User: The target is an Alphabaculovirus Nudix hydrolase domain-containing protein: MRCAGLFMILEADKAVLLCARRSYDSNVAYVDPAQLEHVNFLEKISIPRGKRDGRDIFDYETAVREFIEETGTFFESAWVFRVPFVLQWNDAGVTYKYAIYVGVVKGLLHHVSREPNTYCVKLNCDKPNDYKFNLEVRRYNNEIPRHLYILPLQDYFQYMNEKQLTTYDSSNYLEFFEFVKSVKAKFDRHNLSKFFLLTLKLDTFNFYHTWINERNNNSSSSHVGRNPQRSNILLASAKDLKKIINVV

The starting nanobody, numbered sequentially along its chain: QVQLVESGGGLVQAGGSLRLSCTASGRTDDIRFMAWFRQAPGKERDRVSAISLSLGLTWYHDSVKGRFTISRDNAKNTVYLQMNSLKPEDTAVYYCAAKDVSGTPNSGEYDYWGQGTQVTVSS

Co-folded model of the target and the binder:
């Protein structure tokens, strides 16, 4: 399978997801945001995911790369279940199929200090499952913006079942939710034999050089954020989560 | 390793109701998802309804929404299908199926099947 995604669980059983507004008016495209002000919306929640590219050897490398690129975050280590779930759904006659890896983050999420989808990630493997990564400037990005959205698992499952899944022709999302619960239960019982430990480290030398080159080539000023190794925890408040769930 | 036994089928007049039961026995610890299928003569087996056992989330085929209700009793390892407002086209053999989502995680195959129970709806 050449499409993969990463479903990461944080402490307090929250999932790291992405959210975009989606219009159900077939006459409105996402190309013109002004047209979206006048249409009905459903929030579309998605797992960070994408197609294999570059130097990806394994599906979980694709999943990790897309996670960092699309969320703007990374983790230093996580326990990842060895067997992915093949998530499949049909939407408007199109079939989507992804190998989804489920894992539990050990510790905190860190910000990359760049906007999601404005950089490419290159993974470098020193030892099995032990990666350094660096960022490369992405010349062009016309993707519809998706925003980091951290939800409690139960709220995610309920929203998907009550709202989003009703818009698909068919799916195995309910089976996937049971799979996620099964993986978390194994983790909570310390049954880790079916997990592997994945570690990531941002290569600050390549980040500094990429940042310098990007600044020299860009006429607009770039805000110099915090050192990329210094992290901010990105967690949505309970109020923000309820607000998003209720906008439909 | 897991046995599924259906009950509650029978003959009923159009507009009537039946409740099907499916009881799981054996190594049920890894069973996470159960469904009802039906097969009319000369037709393929179609999924009618499904339930996630740990989450209680349900799914219904469009042809039965609003008329059928799936439910569970985890203490009895039993899943029910309450069928109301029955129509002659609901006539079929109804099968209970179960899936262990901790094994091979794919979309279409159920691991365990019952023997089926006949439901006949007369006009």
């Amino acid at each position: 399978m050449r499409c993969a995604g990463l479903f990461m669980i944080l402490e307090a059983d929250k999932a790291v997801l992405l959210c975009a507004r989606r219009s159900y008016d077939s006459n409105v495209a996402y190309v013109d945001p002004a047209q979206l002000e006048h249409v009905n919306f459903l929030e579309k929640i998605s797992i960070p995911r994408g197609k294999r590219d570059g130097r990806d050897i394994f599906d979980y490398e694709t999943a990790v790369r897309e996670f960092i690129e699309e969320t703007g975050t990374f983790f230093e280590s996580a326990w990842v279940f060895r067997v992915p779930f093949v998530l499949q759904w049909n939407d408007a006659g199109v079939t989507y199929k992804y190998a989804i890896y489920v894992g539990v983050v050990k510790g905190l999420l860190h910000h990359v200090s760049r906007e999601p989808n404005t950089y490419c990630v290159k993974l470098n493997c020193d030892k099995p499952n032990d990666y350094k990564f660096n960022l490369e400037v992405r010349r062009y990005n016309n993707e519809i913006p998706r925003h980091l959205y951290i939800l409690p698992l139960q709220d995610y499952f309920q929203y998907m079942n009550e709202k989003q899944l009703t818009t698909y022709d068919s799916s195995n999302y309910l089976e996937f939710f049971e799979f996620v619960k099964s993986v978390k239960a194994k983790f909570d019982r310390h049954n880790l034999s079916k997990f592997f430990l994945l570690t990531l480290k941002l290569d600050t030398f390549n980040f500094y050089h990429t940042w310098i080159n990007e600044r020299n080539n860009n006429s607009s000023s770039s805000h110099v954020g915090r050192n990329p190794q210094r992290s901010n925890i990105l967690l949505a408040s309970a109020k923000d989560l309820k607000k998003i769930i209720n906008v439909v | 390793q897991v046995q599924l036994v259906e009950s509650g089928g029978g003959l009923v007049q159009a507009g009537g109701s039946l409740r099907l039961s499916c009881t799981a026995s054996g190594r049920t610890d890894d069973i996470r998802f159960m469904a009802w299928f039906r097969q009319a003569p000369g037709k393929e087996r179609d999924r009618v309804s499904a339930i996630s056992l740990s989450l209680g989330l349900t799914w219904y085929h469009d042809s039965v929404k609003g008329r059928f209700t799936i439910s569970r009793d985890n203490a009895k390892n039993t899943v029910y299908l309450q069928m109301n407002s029955l129509k002659p086209e609901d006539t079929a053999v109804y099968y209970c199926a179960a899936k262990d989502v901790s094994g091979t995680p794919n979309s279409g195959e159920y691991d365990y099947w019952g023997q089926g129970t006949q439901v006949t709806v007369s006009s």

Reply: All structures and binding effects here are predictions, not experimental findings.

User: Binder Ser52 in CDR2 hydrogen-bonds to and rests against target Glu178. What does S52Q do to the interaction?

Reply: It is predicted to loosen it greatly. The mutant has no reliable pose, perhaps because glutamine is too long to fit beside Glu178.

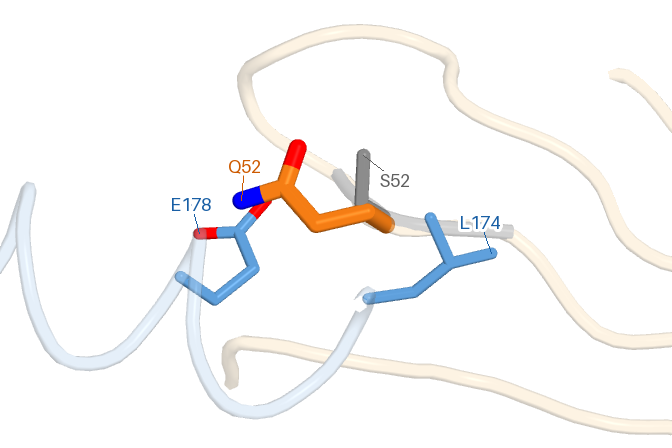
S52Q on the reference pose near target Leu174 and Glu178, with the old side chain gray, the new one orange and target residues blue. Here and below, any dashes link polar atoms that lie close in one sampled model; the text goes by what most predictions agree on, which may be fewer bonds.

User: Binder Leu57 in CDR2 touches target Phe157, Asn161 and Leu174. Does L57I bind more poorly, as my colleague thinks?

Reply: Yes, predicted binding is far poorer. No convincing complex emerges; branching next to the backbone may spoil the fit against this largely hydrophobic patch.

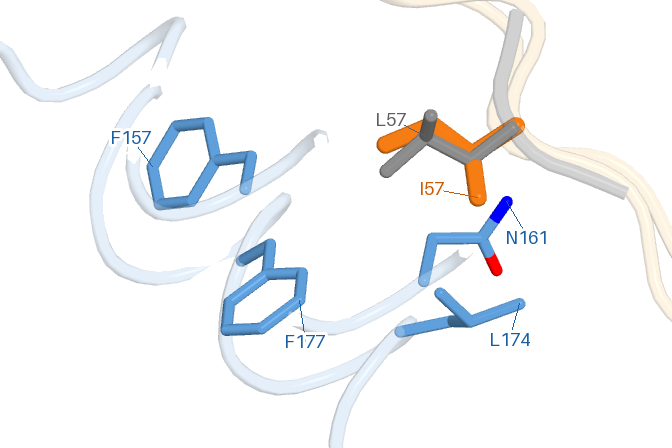
L57I on the reference pose near target Phe157, Asn161, Leu174 and Phe177.

User: Binder Ser54 in CDR2 hydrogen-bonds to target Glu178 through backbone and side chain. Does S54N do anything to binding?

Reply: Yes, it sharply weakens predicted binding and leaves the pose uncertain. The larger amide may be hard to accommodate in this version of the binder.

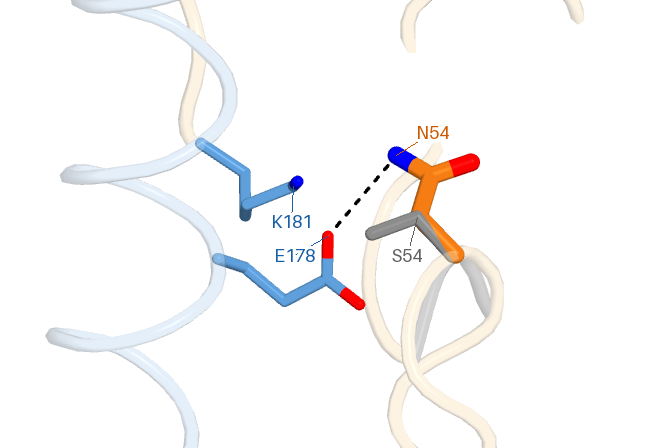
S54N with target Glu178 and Lys181.

User: Binder Gly103 in CDR3 has no lasting target contact. Say what G103P does to the interaction.

Reply: It tightens the modelled interaction, and this mutant becomes the reference. Pro103 lies against target Val83 and Phe85 and forms a backbone hydrogen bond with Val86. Binder Lys99 gains a salt bridge to target Glu175, while binder Pro105 leaves Val83. Proline probably stiffens the loop while supplying a nonpolar surface.

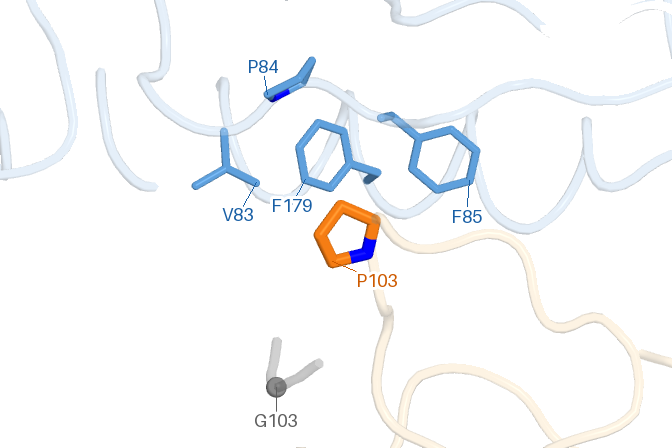
G103P on the mutant's pose with target Val83, Pro84, Phe85 and Phe179.

User: Binder Ser54 now hydrogen-bonds to target Lys181 as well as Glu178. My colleague expects S54N to bind more poorly than this reference. Is that so?

Reply: No, it is predicted to bind more strongly, making S54N/G103P the reference. Asn54 keeps both hydrogen bonds to Glu178 and leans against it, giving up Lys181. Only G103P separates this attempt from the earlier one, so proline may settle the binder into a pose that suits asparagine.

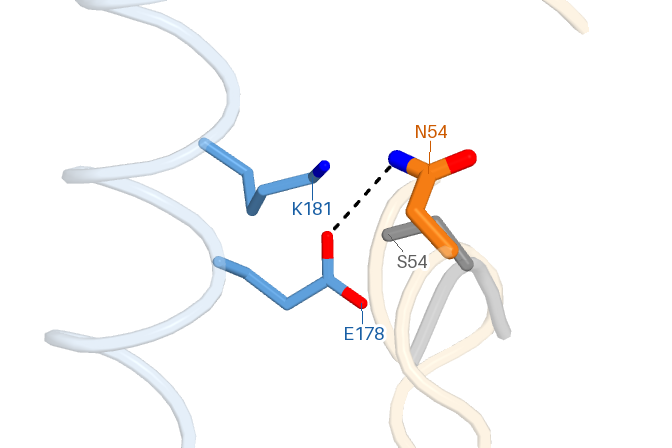
S54N beside target Glu178 and Lys181.

User: Binder Pro105 in CDR3 touches target Val86. Does P105A affect binding at all?

Reply: Yes, computed binding falls steeply. Ala105 makes no consistent contact, suggesting that the ring provides both packing and loop shape.

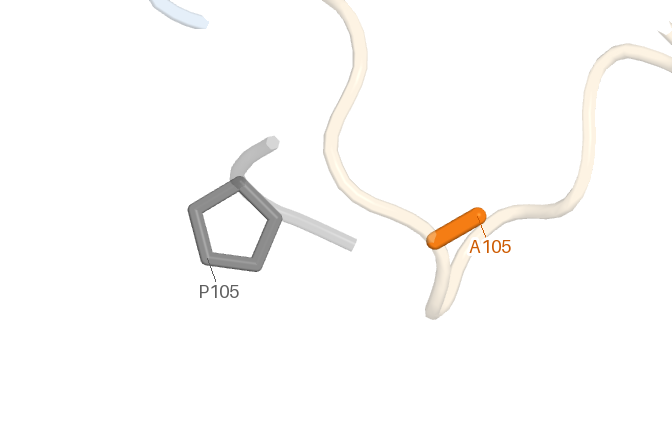
P105A, with the reference laid onto the mutant's pose.

User: Binder Asn54 touches and hydrogen-bonds to target Glu178. What does N54R do?

Reply: It greatly loosens the predicted interaction. Arg54 keeps the backbone bond, forms a salt bridge with Glu178 and reaches target Lys181 and Ser182. These seemingly favorable contacts don't explain the loss.

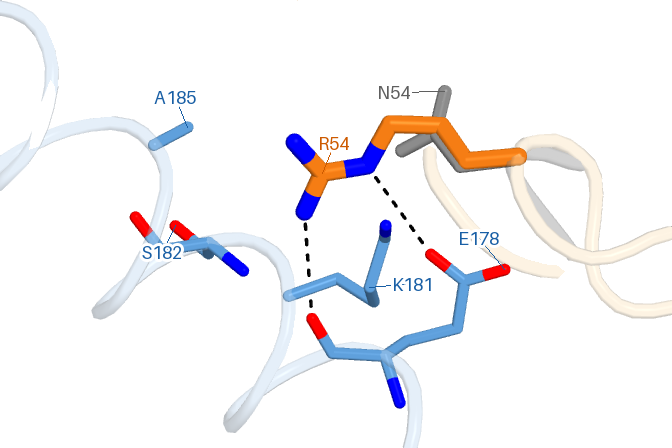
N54R with target Glu178, Lys181, Ser182 and Ala185.

User: Binder Leu55 in CDR2 sits against target Phe157, Phe177, Glu178 and Lys181, with a backbone bond to Glu178. Is my colleague right that L55I binds more poorly?

Reply: Yes, far more poorly in the prediction, although Ile55 keeps those contacts. Elsewhere, binder Thr58 loses its backbone bond to target Asn161, binder Val101 trades target Glu175 for Phe85, and binder Pro105 gains target Gln88. The altered branching may nudge the whole interface.

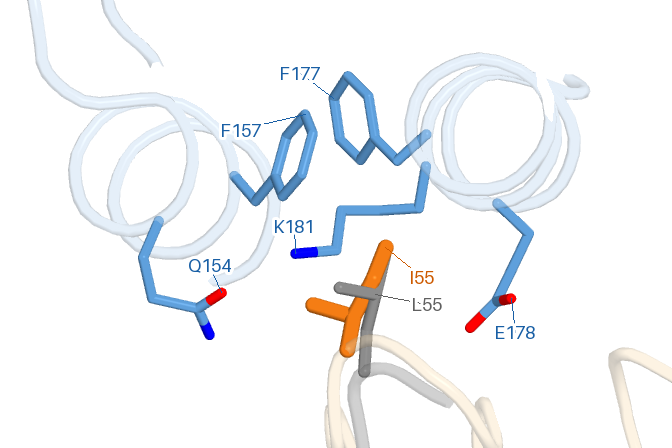
L55I with target Phe157, Phe177, Glu178 and Lys181.

User: Binder Ser102 in CDR3 only grazes target Phe85. Does S102I change binding?

Reply: Yes, predicted binding is much weaker, with no dependable pose. The loop may lack room for a bulky hydrophobic group here.

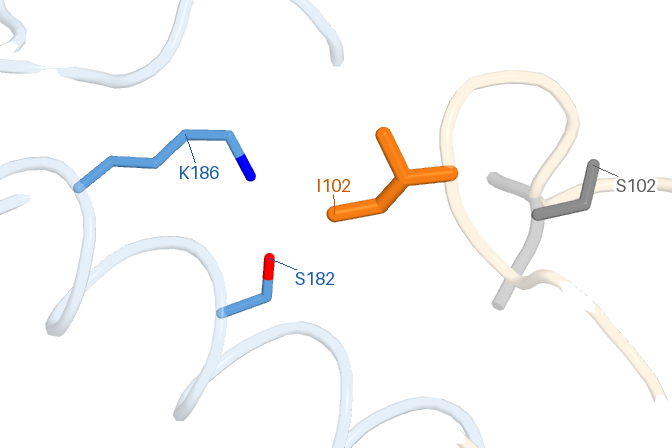
S102I on the reference pose near target Ser182 and Lys186.

User: Binder Ser52 still touches and hydrogen-bonds to target Glu178. Say what S52M does.

Reply: It loosens the modelled interaction severely, and no clear placement emerges. Polar glutamine and nonpolar methionine both fail here, which points to size as the problem.

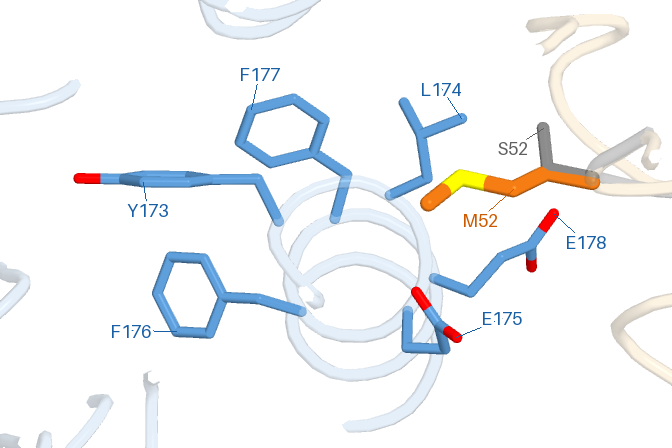
S52M on the reference pose with target Tyr173 through Glu178.

User: Back to binder Pro105, against target Val86. My colleague suspects P105V binds more poorly. Do you agree?

Reply: Yes, it is expected to bind far more poorly, and its pose is unresolved. Valine is nonpolar too but, like alanine, lacks the ring that probably holds this loop in shape.

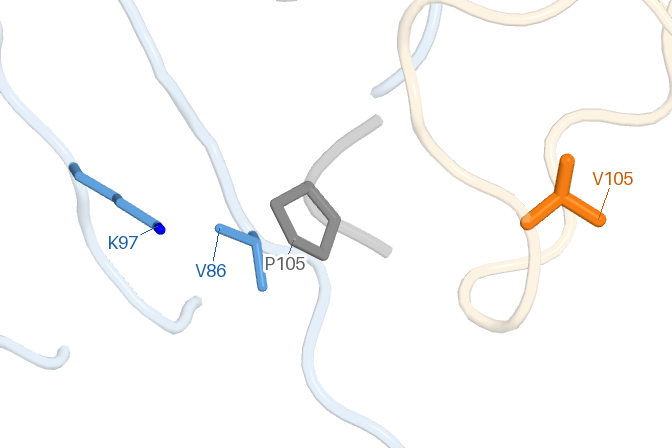
P105V on the reference pose near target Val86 and Lys97.

User: Binder Val101 in CDR3 contacts target Glu175, Glu178 and Phe179. Does V101P matter for binding?

Reply: Yes, it greatly weakens computed binding. Pro101 keeps both glutamates but loses Phe179. Binder Ser52 loses its hydrogen bond to Glu178, and binder Pro103 and Pro105 let go of target Val86. Proline here probably distorts the loop.

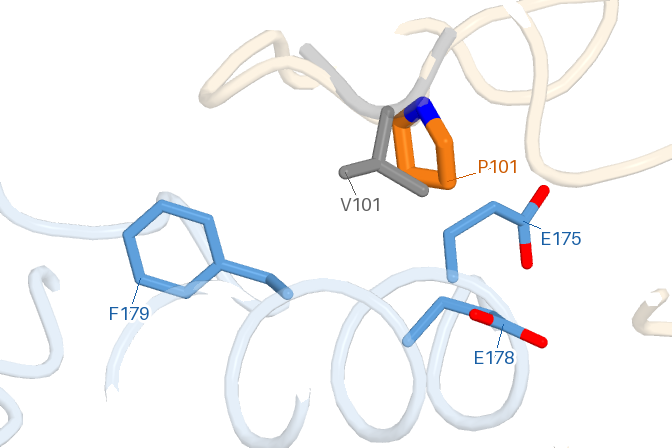
V101P with target Glu175, Glu178 and Phe179.

User: Binder Leu53 in CDR2 makes a backbone hydrogen bond to target Glu178. What does L53I do to the interaction?

Reply: The predicted interaction becomes much looser. Ile53 keeps the bond and binder Pro103 gains contact with target Phe179, so the contacts leave this result unexplained.

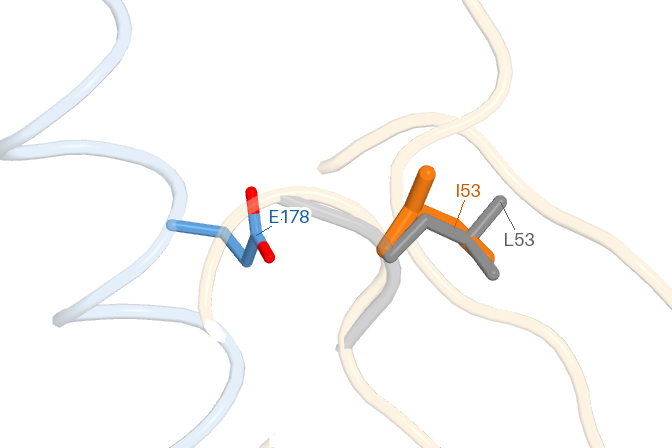
L53I with target Glu178.

User: Binder Leu57 now touches target Asn161 and Leu174. Does L57W bind more poorly, as my colleague believes?

Reply: Yes, modelled binding is far poorer, without a trustworthy pose. Tryptophan may be too bulky, and since isoleucine also fails, leucine's particular shape seems to matter.

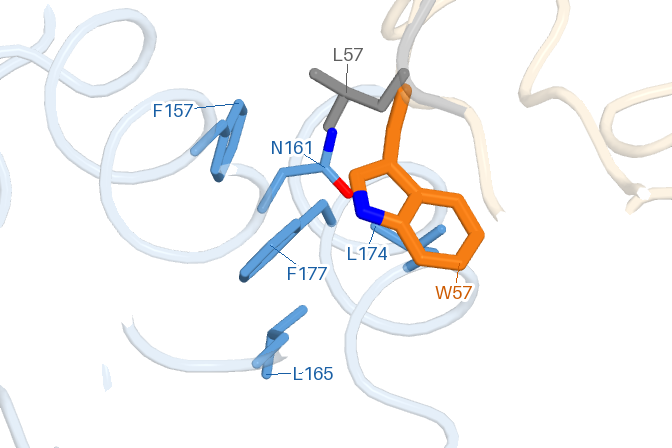
L57W on the reference pose near target Phe157, Asn161, Leu174 and Phe177.

User: Binder Pro103 lies against target Val83 and Phe85 and bonds to the Val86 backbone. Does P103V do anything?

Reply: Yes, it weakens predicted binding. The binder shifts, and Val103 holds no stable contact. Binder Lys99 loses its salt bridge to target Glu175, and binder Pro105 leaves Val86. Nonpolar character alone apparently cannot replace proline's rigidity.

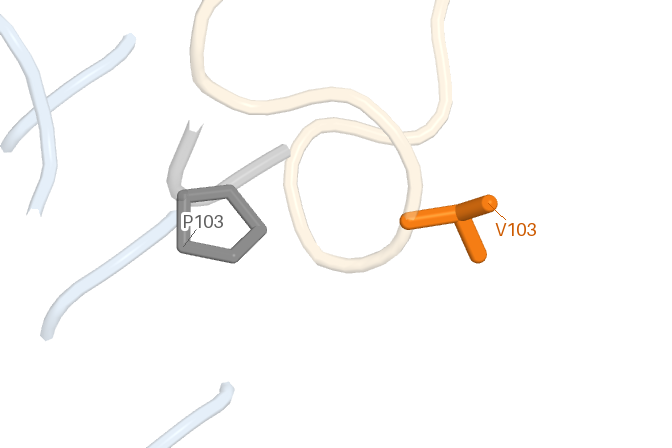
P103V, with the reference laid onto the mutant's pose.

User: Binder Phe33 in CDR1 rests on target Leu174 and Glu175. Say what F33I does.

Reply: It tightens the predicted interaction, and the swap joins the reference. Ile33 touches the same two residues, binder Leu57 gains target Phe177, and binder Ser52 loses its hydrogen bond to target Glu178. The smaller side chain may let CDR2 settle more snugly against the helix.

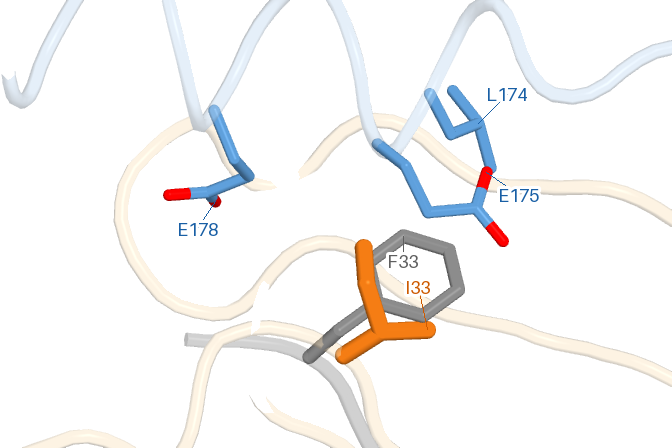
F33I with target Leu174, Glu175 and Glu178.

User: Which design is best overall, and what does this target want from a binder?

Reply: The best is F33I/S54N/G103P, with a confidently modelled interface and far stronger predicted binding than the start: QVQLVESGGGLVQAGGSLRLSCTASGRTDDIRIMAWFRQAPGKERDRVSAISLNLGLTWYHDSVKGRFTISRDNAKNTVYLQMNSLKPEDTAVYYCAAKDVSPTPNSGEYDYWGQGTQVTVSS

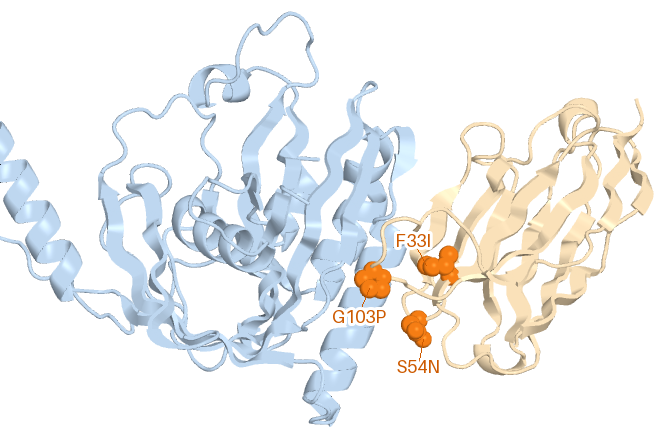
The final complex, target pale blue and binder pale orange, with the F33I/S54N/G103P side chains as orange spheres.

The predictions favor a binder that surrounds Glu178 on the target's helix, with backbone hydrogen bonds from binder Leu53 and Asn54, a side-chain bond from Asn54, and packing from Arg32, Ser52 and Val101. Binder position 52 seems to need a small residue more than a hydrogen bond. Nearby, binder Leu55 and Leu57 cover target Phe157 and Phe177, Ile33 meets target Leu174, and Lys99 pairs with target Glu175. At the target strand around Val86, the predictions favor prolines at binder positions 103 and 105.

They disfavor long side chains at binder position 52, arginine at 54, isoleucine at 53, 55, 57 or 102, tryptophan at 57 and proline at 101. Context also counts: asparagine at 54 is favored only once Pro103 is in place.